Engineer: The target is a bacterial DUF4258 domain-containing protein: MNMLGEIRRKILRRKYEFSKHAVDQSIVRDISIAEVEEAISGGGEIIEDYPDDKYGPSCLILGFTNAGRPLHLQCSYPSRTLIKIITLYEPDMDIWADFRIRKQDQRGK

The starting binder is a nanobody: QVQLVETGGGLVQPGGSLRLSCAASGFSSFSAAYGWARQVPGKGLEWVSYIDDLGNTDYQSSVKGRFTISRDNAKSTVYLQMNSLKPEDTAVYYCARGQGPPSLSDILPFFSYWGQGTQVTVSS

A model of the two together, with the target as the first chain:
């Protein structure tokens, strides 16, 4: 089973927790627990990898809610007993092409 | 026609203060994270500070306690208050806009848009 499959399995079995930061973000950005689980259950896609993150290795997952809302979820690697959801937000289309490719070096454009 | 425009740079004596401003225009929202990076002469680009849309901040260790980042969402403007300036703070300062989880090992790749830069010179 690949890393995304392990993360999805743990999240759908409720073997995850939110960081305090992610709880605050979910409230401000109106992202429900149901929407997080929907975004992962529909498959998801790892779009960036952060092996050197200060909170331990993590990755960024793109998924879509049942209503089609795009979400980015920063999740710890599945080596943790509980997956930690560290950061979550709706991708800003000025920053992300096709919700998945970070635009870079956009000086003066 | 998205744009970040820095102002407020200049020449200042050691121990002095400057306030940099970064005006954001043309973006669909001001909800992204913003930050400052600097290009010290003869060195690469290094991050200085960031602020997210919730107001959470972080700073490079060399400026912590001396520099303060803030944002005014109503004015679409980000500020860097620089106090107790030292000659080693001499650099071109760039405003930047991005989204995503910053990594403390290298947050510069999280920035997608950059301003033209403003020169800060700290000299006697």
């Amino acid at each position: 089973m690949n890393m995304l499959g392990e993360i999805r399995r743990k999240i759908l079995r409720r073997k995850y927790e939110f960081s305090k930061h992610a709880v605050d973000q979910s409230i401000v950005r109106d992202i429900s627990i149901a929407e997080v689980e929907e975004a992962i259950s529909g498959g998801g896609e790892i779009i960036e990898d952060y092996p050197d993150d200060k909170y331990g290795p993590s990755c960024l997952i793109l998924g879509f809610t049942n209503a089609g809302r795009p979400l980015h979820l920063q999740c710890s690697y599945p080596s943790r007993t509980l997956i930690k959801i560290i950061t979550l937000y709706e991708p800003d289309m000025d920053i992300w092409a096709d919700f998945r490719i970070r635009k870079q070096d956009q000086r003066g454009k | 026609q998205v744009q970040l425009v820095e102002t407020g740079g200049g020449l200042v004596q050691p121990g002095g203060s400057l306030r940099l401003s970064c005006a954001a225009s043309g973006f669909s929202s001001f909800s992204a994270a913003y930050g400052w990076a600097r290009q010290v002469p003869g060195k690469g680009l290094e991050w200085v500070s960031y602020i997210d849309d919730l107001g959470n901040t972080d700073y490079q260790s060399s400026v912590k306690g001396r520099f303060t980042i803030s944002r005014d969402n109503a004015k679409s403007t980000v500020y860097l208050q620089m106090n107790s300036l030292k000659p080693e703070d001499t650099a071109v300062y760039y405003c930047a806009r991005g989204q995503g989880p910053p990594s403390l090992s290298d947050i510069l790749p999280f920035f997608s848009y950059w301003g033209q830069g403003t020169q800060v010179t700290v000299s006697s």

How does it sit?

Analyst: Every structure and every shift in binding here is a prediction, not a measurement. Numbering runs sequentially along each chain, without an antibody scheme.

CDR3 supplies most of the contacts. Its Gln99 lies against the target's Tyr89 to Trp96 stretch, its Pro101 and Phe110 rest on target Tyr50, and its Arg97 forms a salt bridge with target Asp92. CDR1 meets target Asp94, while CDR2 faces the target helix carrying His21 and Arg29.

Engineer: Call the best design so far the template. What happens with the binder changes Gln99→Ile, Pro109→Leu and Tyr113→Thr?

Analyst: The modelled interface deteriorates sharply, and no reliable pose emerges. In the template, binder Gln99 hydrogen-bonds to target Trp96 and the backbone of target Glu90 and Asp92, which an isoleucine side chain cannot do. That is a plausible cause, though binder Pro109 and Tyr113 also hold hydrogen bonds, to target Gln104 and Asp94.

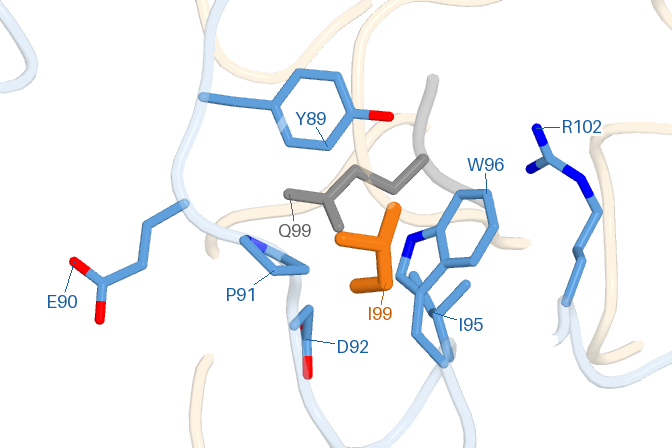
Gln99→Ile laid onto the template's pose, with the old side chain gray, the new one orange, and target residues including Glu90, Asp92 and Trp96 blue. Dashes in these pictures mark polar contacts in a single prediction; the description keeps to bonds found in a majority of the models.

Engineer: What about Gln99→Trp with Ser105→Arg?

Analyst: This is a much poorer predicted binder, with no dependable placement. Binder Ser105 has no steady contact to lose, whereas Gln99 fits among target Tyr89, Pro91 and Ile95. Tryptophan may be too bulky there, although the arginine could also contribute.

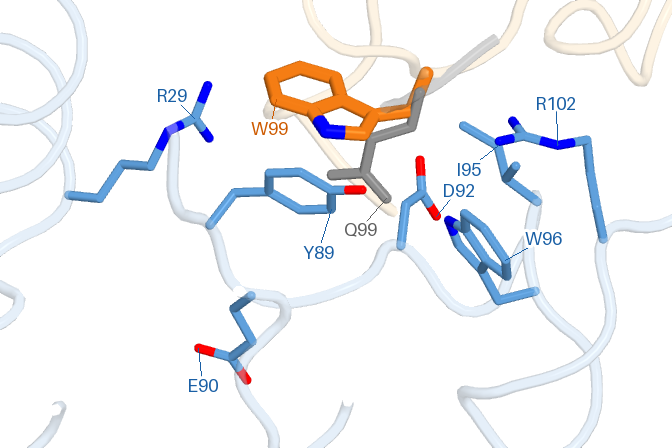
Gln99→Trp near target Tyr89, Asp92 and Ile95.

Engineer: And Leu104→Tyr, Phe110→Met and Ser112→Tyr?

Analyst: They come out far behind in the prediction. The template's Leu104 touches target Lys54, its Phe110 lies against target Tyr50 and Arg102, and its Ser112 hydrogen-bonds to the backbone of target Lys103. Tyrosine might crowd that close backbone approach, but there is no trustworthy pose to show it.

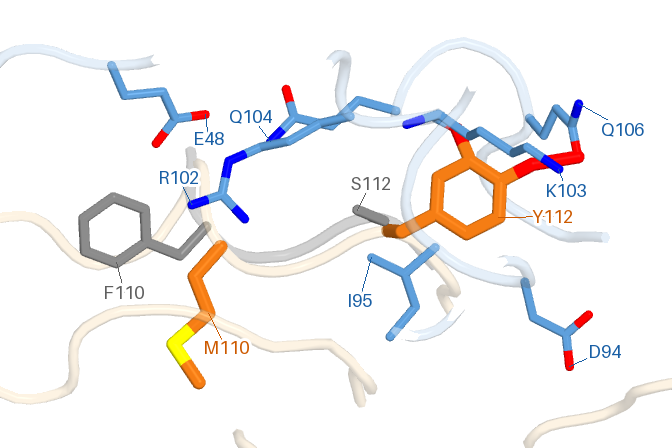
Ser112→Tyr and Phe110→Met with target Ile95, Arg102 and Lys103.

Engineer: How do Ala33→Thr and Pro102→Thr fare?

Analyst: The modelled interface improves, and this variant becomes the template. Direct contacts explain little: binder position 33 has no steady partner before or after, and position 102 merely shifts from grazing target Asp53 to grazing target His21. Nearby, however, binder Ser103 and Ser105 gain hydrogen bonds to target Gln74 and Asp53, and binder Leu104 moves from target Lys54 to Tyr50. Removing proline's rigid ring may let the loop settle differently.

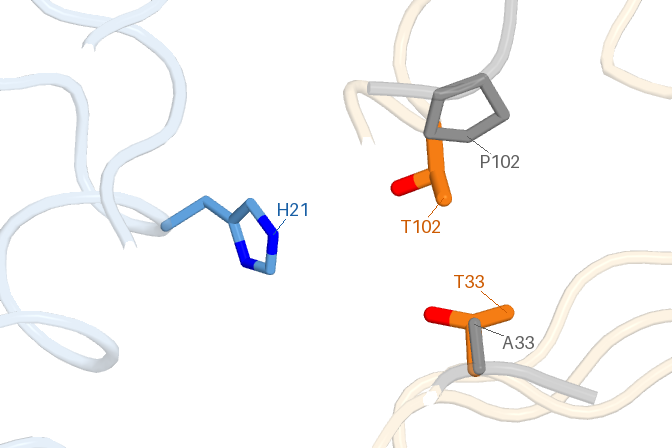
Pro102→Thr and Ala33→Thr with target His21.

Engineer: What do Asp53→Phe and Ser112→Asn do on the binder?

Analyst: Together they are predicted to be strongly deleterious. Binder Asp53 gives up its salt bridge with target Arg29, and the phenylalanine rests on target Val28 instead. Binder Asn112 keeps the bond to target Lys103 but loses the backbone pairing with target Gln106. The added nonpolar contact seems a poor trade for these polar ones.

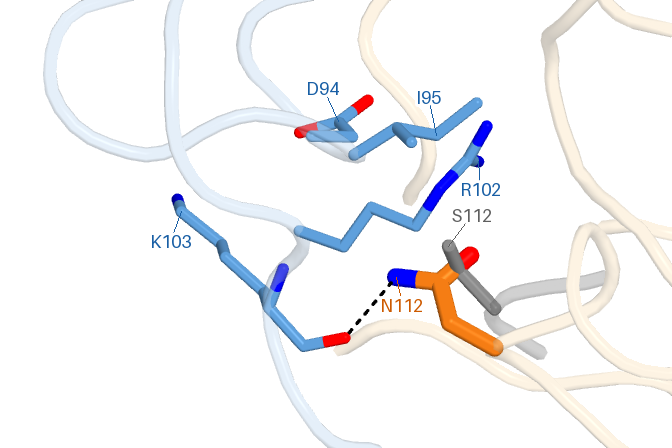
Ser112→Asn beside target Ile95 and Lys103.

Engineer: Take Phe27→Pro, Pro101→Ala and Leu104→Phe.

Analyst: That variant falls behind in the prediction. Binder Pro27 sits against target Asp94 and binder Phe104 adds contact with target Asp52, but the alanine loses proline's packing against target Tyr50 and Gln74. Hydrogen bonds from binder Ser28 to target Asp94 and from binder Ser103 to target Gln74 also vanish. These losses probably outweigh the additions.

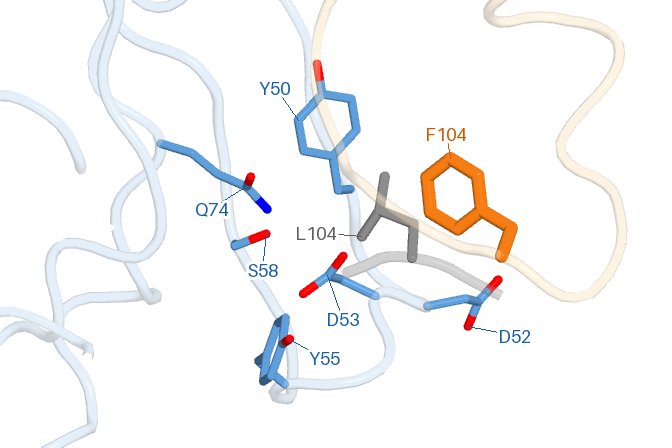
Leu104→Phe among target Tyr50, Asp52 and Asp53.

Engineer: What of Leu54→Ser, Gln99→Asn and Phe110→Glu?

Analyst: Predicted binding is far poorer, and the binder cannot be placed with confidence. Asparagine keeps glutamine's amide but may be too short to reach the same partners. The other changes remove nonpolar side chains from target Gln25 and Val28 and from target Tyr50 and Arg102, so the blame cannot be assigned.

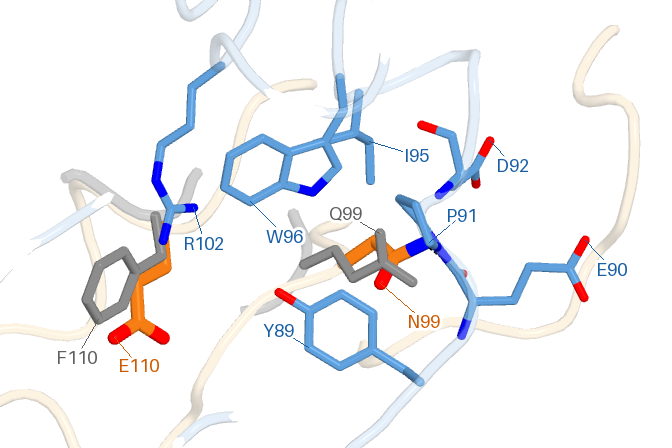
Gln99→Asn and Phe110→Glu with target Glu90, Trp96 and Arg102.

Engineer: And Pro101→Leu with Phe110→Ile?

Analyst: The modelled interface deteriorates. Leucine keeps proline's partners and also reaches target Thr87. Isoleucine retains the backbone hydrogen bond to target Arg102 but loses the ring's packing. Binder Ser105 also stops hydrogen-bonding to target Asp53, with binder Ser103 stepping in, which suggests a less favorable loop arrangement.

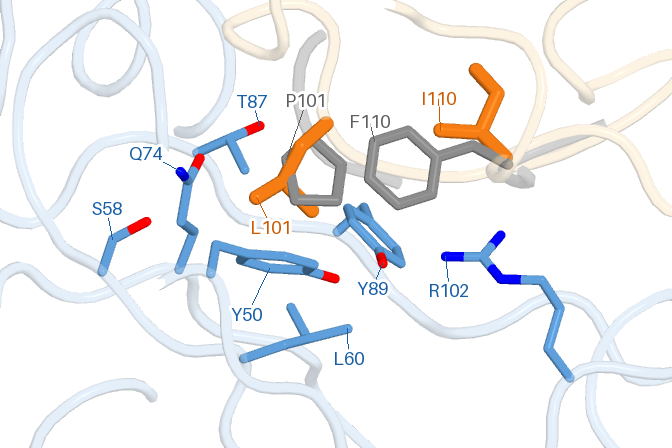
Pro101→Leu and Phe110→Ile near target Tyr50, Gln74, Thr87 and Arg102.

Engineer: How about Leu54→Asp and Pro109→Leu?

Analyst: The pair is predicted to be deleterious. Binder position 54 trades packing against target Gln25 and Val28 for hydrogen bonds to target His21 and Gln25, and binder Leu109 gains a backbone bond to target Gln104. Binder Ser105 again loses its bonds to target Asp53. New hydrogen bonds may not repay that loss and the cost of stripping water from aspartate.

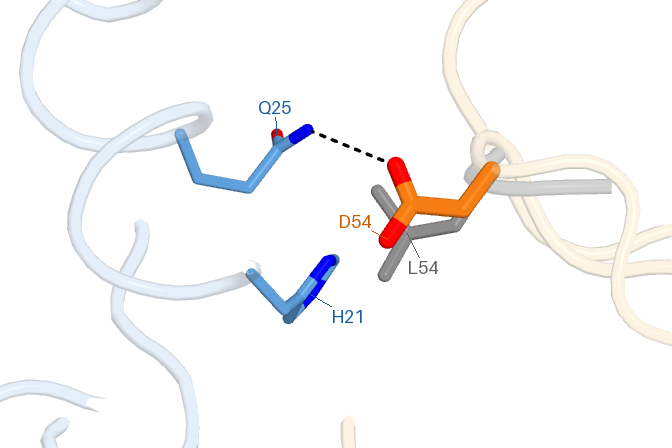
Leu54→Asp beside target His21 and Gln25, with the old binder laid onto the new pose.

Engineer: Consider Ser29→Lys, Ser103→His and Phe110→Ile.

Analyst: This is a better predicted binder, and all three changes enter the template. Binder His103 exchanges serine's hydrogen bond to target Gln74 for packing against target Tyr55 and Ile86. Binder Lys29 loses a hydrogen bond to target Asp92 and only brushes it and target Asp94, though its charge may suit that acidic loop. Binder Ile110 again keeps just its backbone bond. No change can be credited alone, but the ring at 110 appears dispensable.

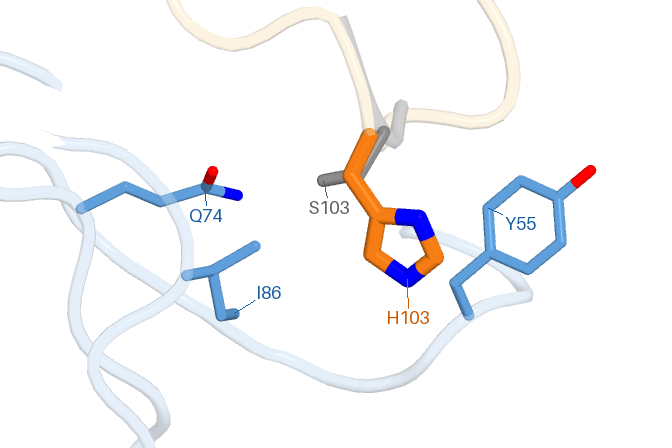
Ser103→His with target Tyr55, Gln74 and Ile86.

Engineer: What follows from Phe27→Lys, Gly100→Tyr and Pro101→Ser?

Analyst: A large deterioration of the modelled interface. Binder Tyr100 lies against target Tyr50 and Tyr89, but the serine only grazes target Gln74, where proline packs against it and target Tyr50 and Leu60. Binder Lys27 finds no steady partner, and binder Ser28 lets go of target Asp94. Replacing both glycine and proline may distort the loop's backbone.

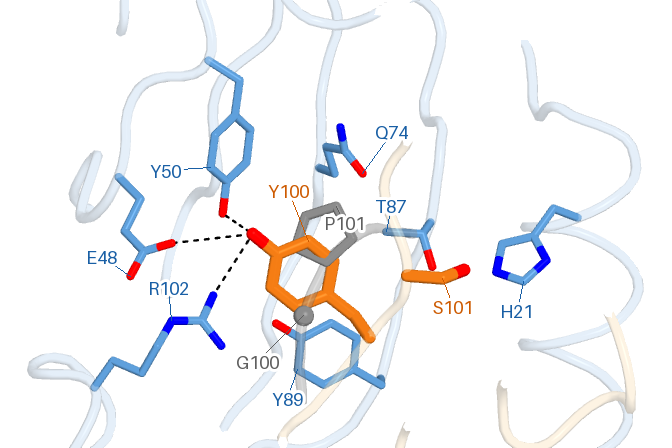
Gly100→Tyr and Pro101→Ser among target Tyr50, Gln74 and Tyr89.

Engineer: And His103→Tyr with Ser112→Phe?

Analyst: They come out behind in the prediction. Both rings add packing, tyrosine with target His21 and phenylalanine with target Ile95 and Lys103 through Asp105. Yet binder position 112 loses its hydrogen bonds to the target backbone, binder Arg97 its salt bridge to target Asp92, and binder Ser28 its bonds to target Asp94. Those polar links seem worth more than the extra surface.

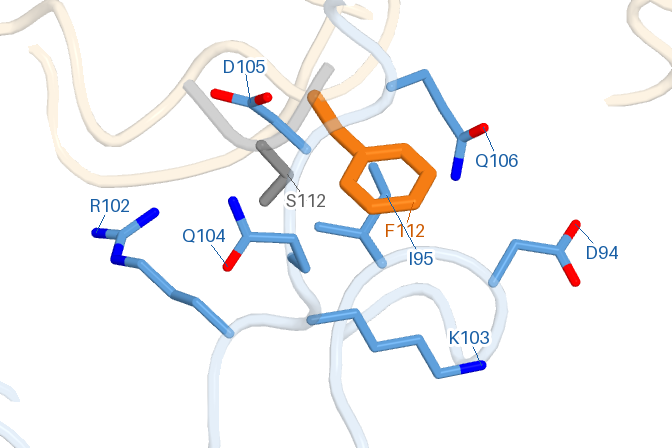
Ser112→Phe beside target Ile95, Lys103, Gln104 and Asp105.

Engineer: How do Leu54→Glu and Leu104→Tyr compare with the template?

Analyst: They make a much poorer predicted binder. Glutamate keeps contact with target Gln25 but loses target Val28 and Arg29, while tyrosine stays on target Asp53 but leaves target Tyr50. Binder Pro109 also loses its backbone bond to target Arg102. Leucine's compact, nonpolar shape probably fits one or both sites better.

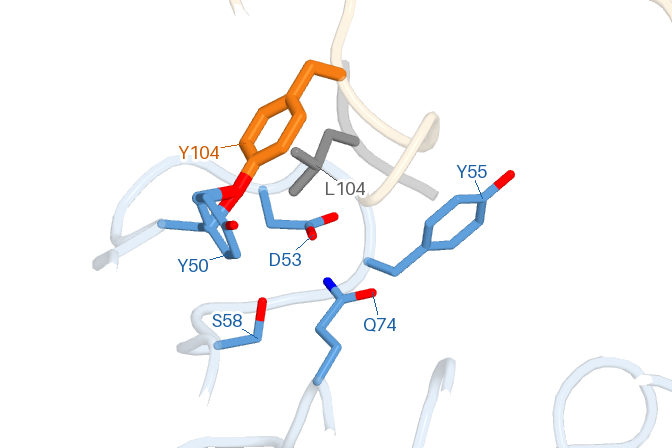
Leu104→Tyr near target Tyr50, Asp53 and Tyr55.

Engineer: What about Gln99→Val and Tyr113→Arg?

Analyst: The combination is predicted to be severely deleterious, leaving no credible pose. Valine cannot supply glutamine's side-chain hydrogen bonds, a likely cost given the other variants at 99. Binder Tyr113's contacts with target Asp94 and Asp105 are also at stake.

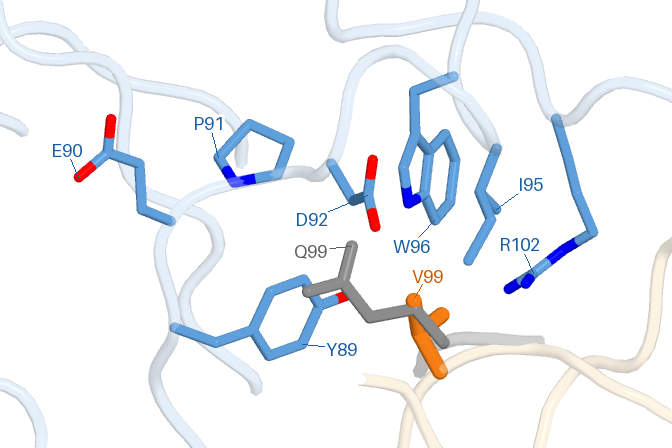
Gln99→Val laid onto the template's pose, with target Glu90, Asp92 and Trp96.

Engineer: And Ala32→Gly with His103→Ser?

Analyst: This variant comes out ahead in the prediction and becomes the template. Binder Ser103 regains its hydrogen bond to target Gln74, giving up histidine's packing. Glycine loses alanine's faint touch on target Ile95, but binder Ser31 now bonds to target Asp92, and binder Ser112 and Tyr113 close onto that isoleucine. Glycine may give its neighbors room to settle. Since both directions of the swap at 103 accompany gains, neither residue is clearly preferable.

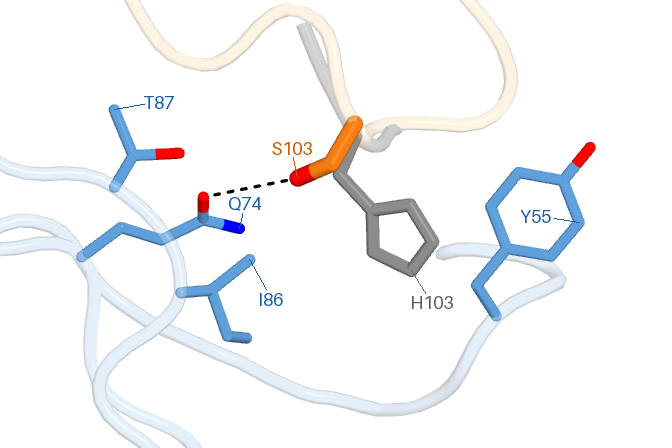
His103→Ser with target Tyr55, Gln74 and Ile86.

Engineer: What do Ser28→His and Gly98→Trp give?

Analyst: A poorer predicted binder. Histidine preserves the hydrogen bonds to target Asp94 and adds packing, while tryptophan only skims target Ile95 and Arg102. Binder Arg97 loses a salt bridge to target Asp94, and binder Pro109 switches its backbone bond from target Arg102 to Gln104. The added bulk may displace its neighbors for little return.

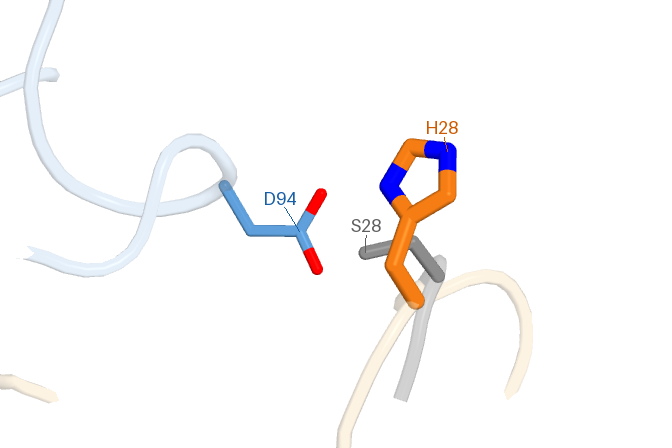
Ser28→His beside target Asp94.

Engineer: How about Gly100→Tyr with Ile110→Asp?

Analyst: The modelled interface deteriorates greatly, with no convincing pose. Binder Gly100 lightly touches target Tyr89 and Arg102, and both variants with tyrosine there fare badly, suggesting limited room. Aspartate could in principle keep the backbone bond to target Arg102, but its charge may be unwelcome.

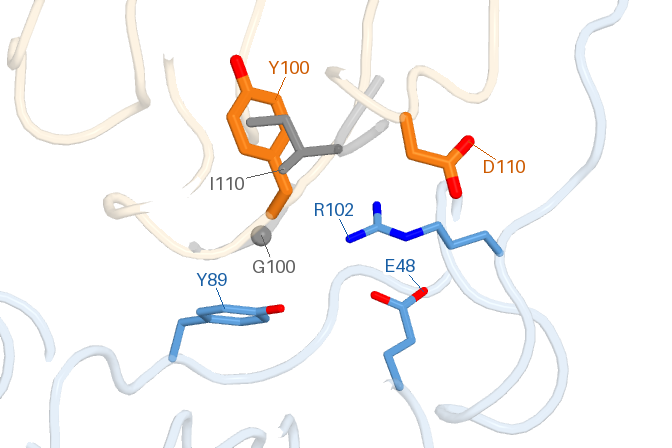
Ile110→Asp and Gly100→Tyr with target Glu48, Tyr89 and Arg102.

Engineer: Which design ranks highest overall?

Analyst: The template carrying Ser29→Lys, Ala32→Gly, Ala33→Thr, Pro102→Thr and Phe110→Ile, with position 103 back at serine. It has a confidently modelled interface and is a far better predicted binder than the start: QVQLVETGGGLVQPGGSLRLSCAASGFSKFSGTYGWARQVPGKGLEWVSYIDDLGNTDYQSSVKGRFTISRDNAKSTVYLQMNSLKPEDTAVYYCARGQGPTSLSDILPIFSYWGQGTQVTVSS

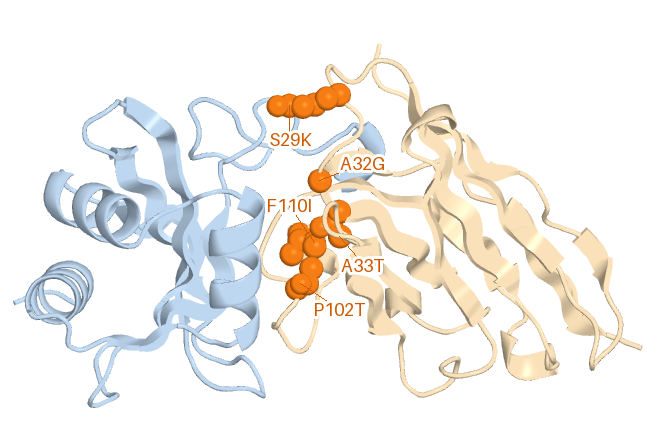
The final complex, with the target pale blue, the binder pale orange and side chains that differ from the start as orange spheres.

Engineer: So what does this target want from a binder?

Analyst: The predictions favor a polar grip on the target's Glu90 to Trp96 loop: glutamine at binder position 99, Arg97 pairing with target Asp92 and Asp94, and support from binder Ser28, Ser31 and Tyr113. They also favor small hydrogen-bonding residues, with binder Ser105 at target Asp53 and binder Ser112 along the target backbone at Lys103 and Asp105.

Compact nonpolar side chains suit the packing sites, with binder Pro101 and Leu104 on target Tyr50 and binder Leu54 on the helix, beside the salt bridge from binder Asp53 to target Arg29. Binder position 103 accepts serine or histidine, and 110 accepts isoleucine. The favored lysine at 29, glycine at 32 and threonines at 33 and 102 make little contact, so any benefit is probably indirect.

Because the changes come in groups, each preference is an inference. The predictions weigh against replacing binder Gln99 or Pro101, adding bulk at 98, 100 or 112, placing aromatics at 104 or acids at 54 or 110, and gaining packing at the expense of the salt bridges.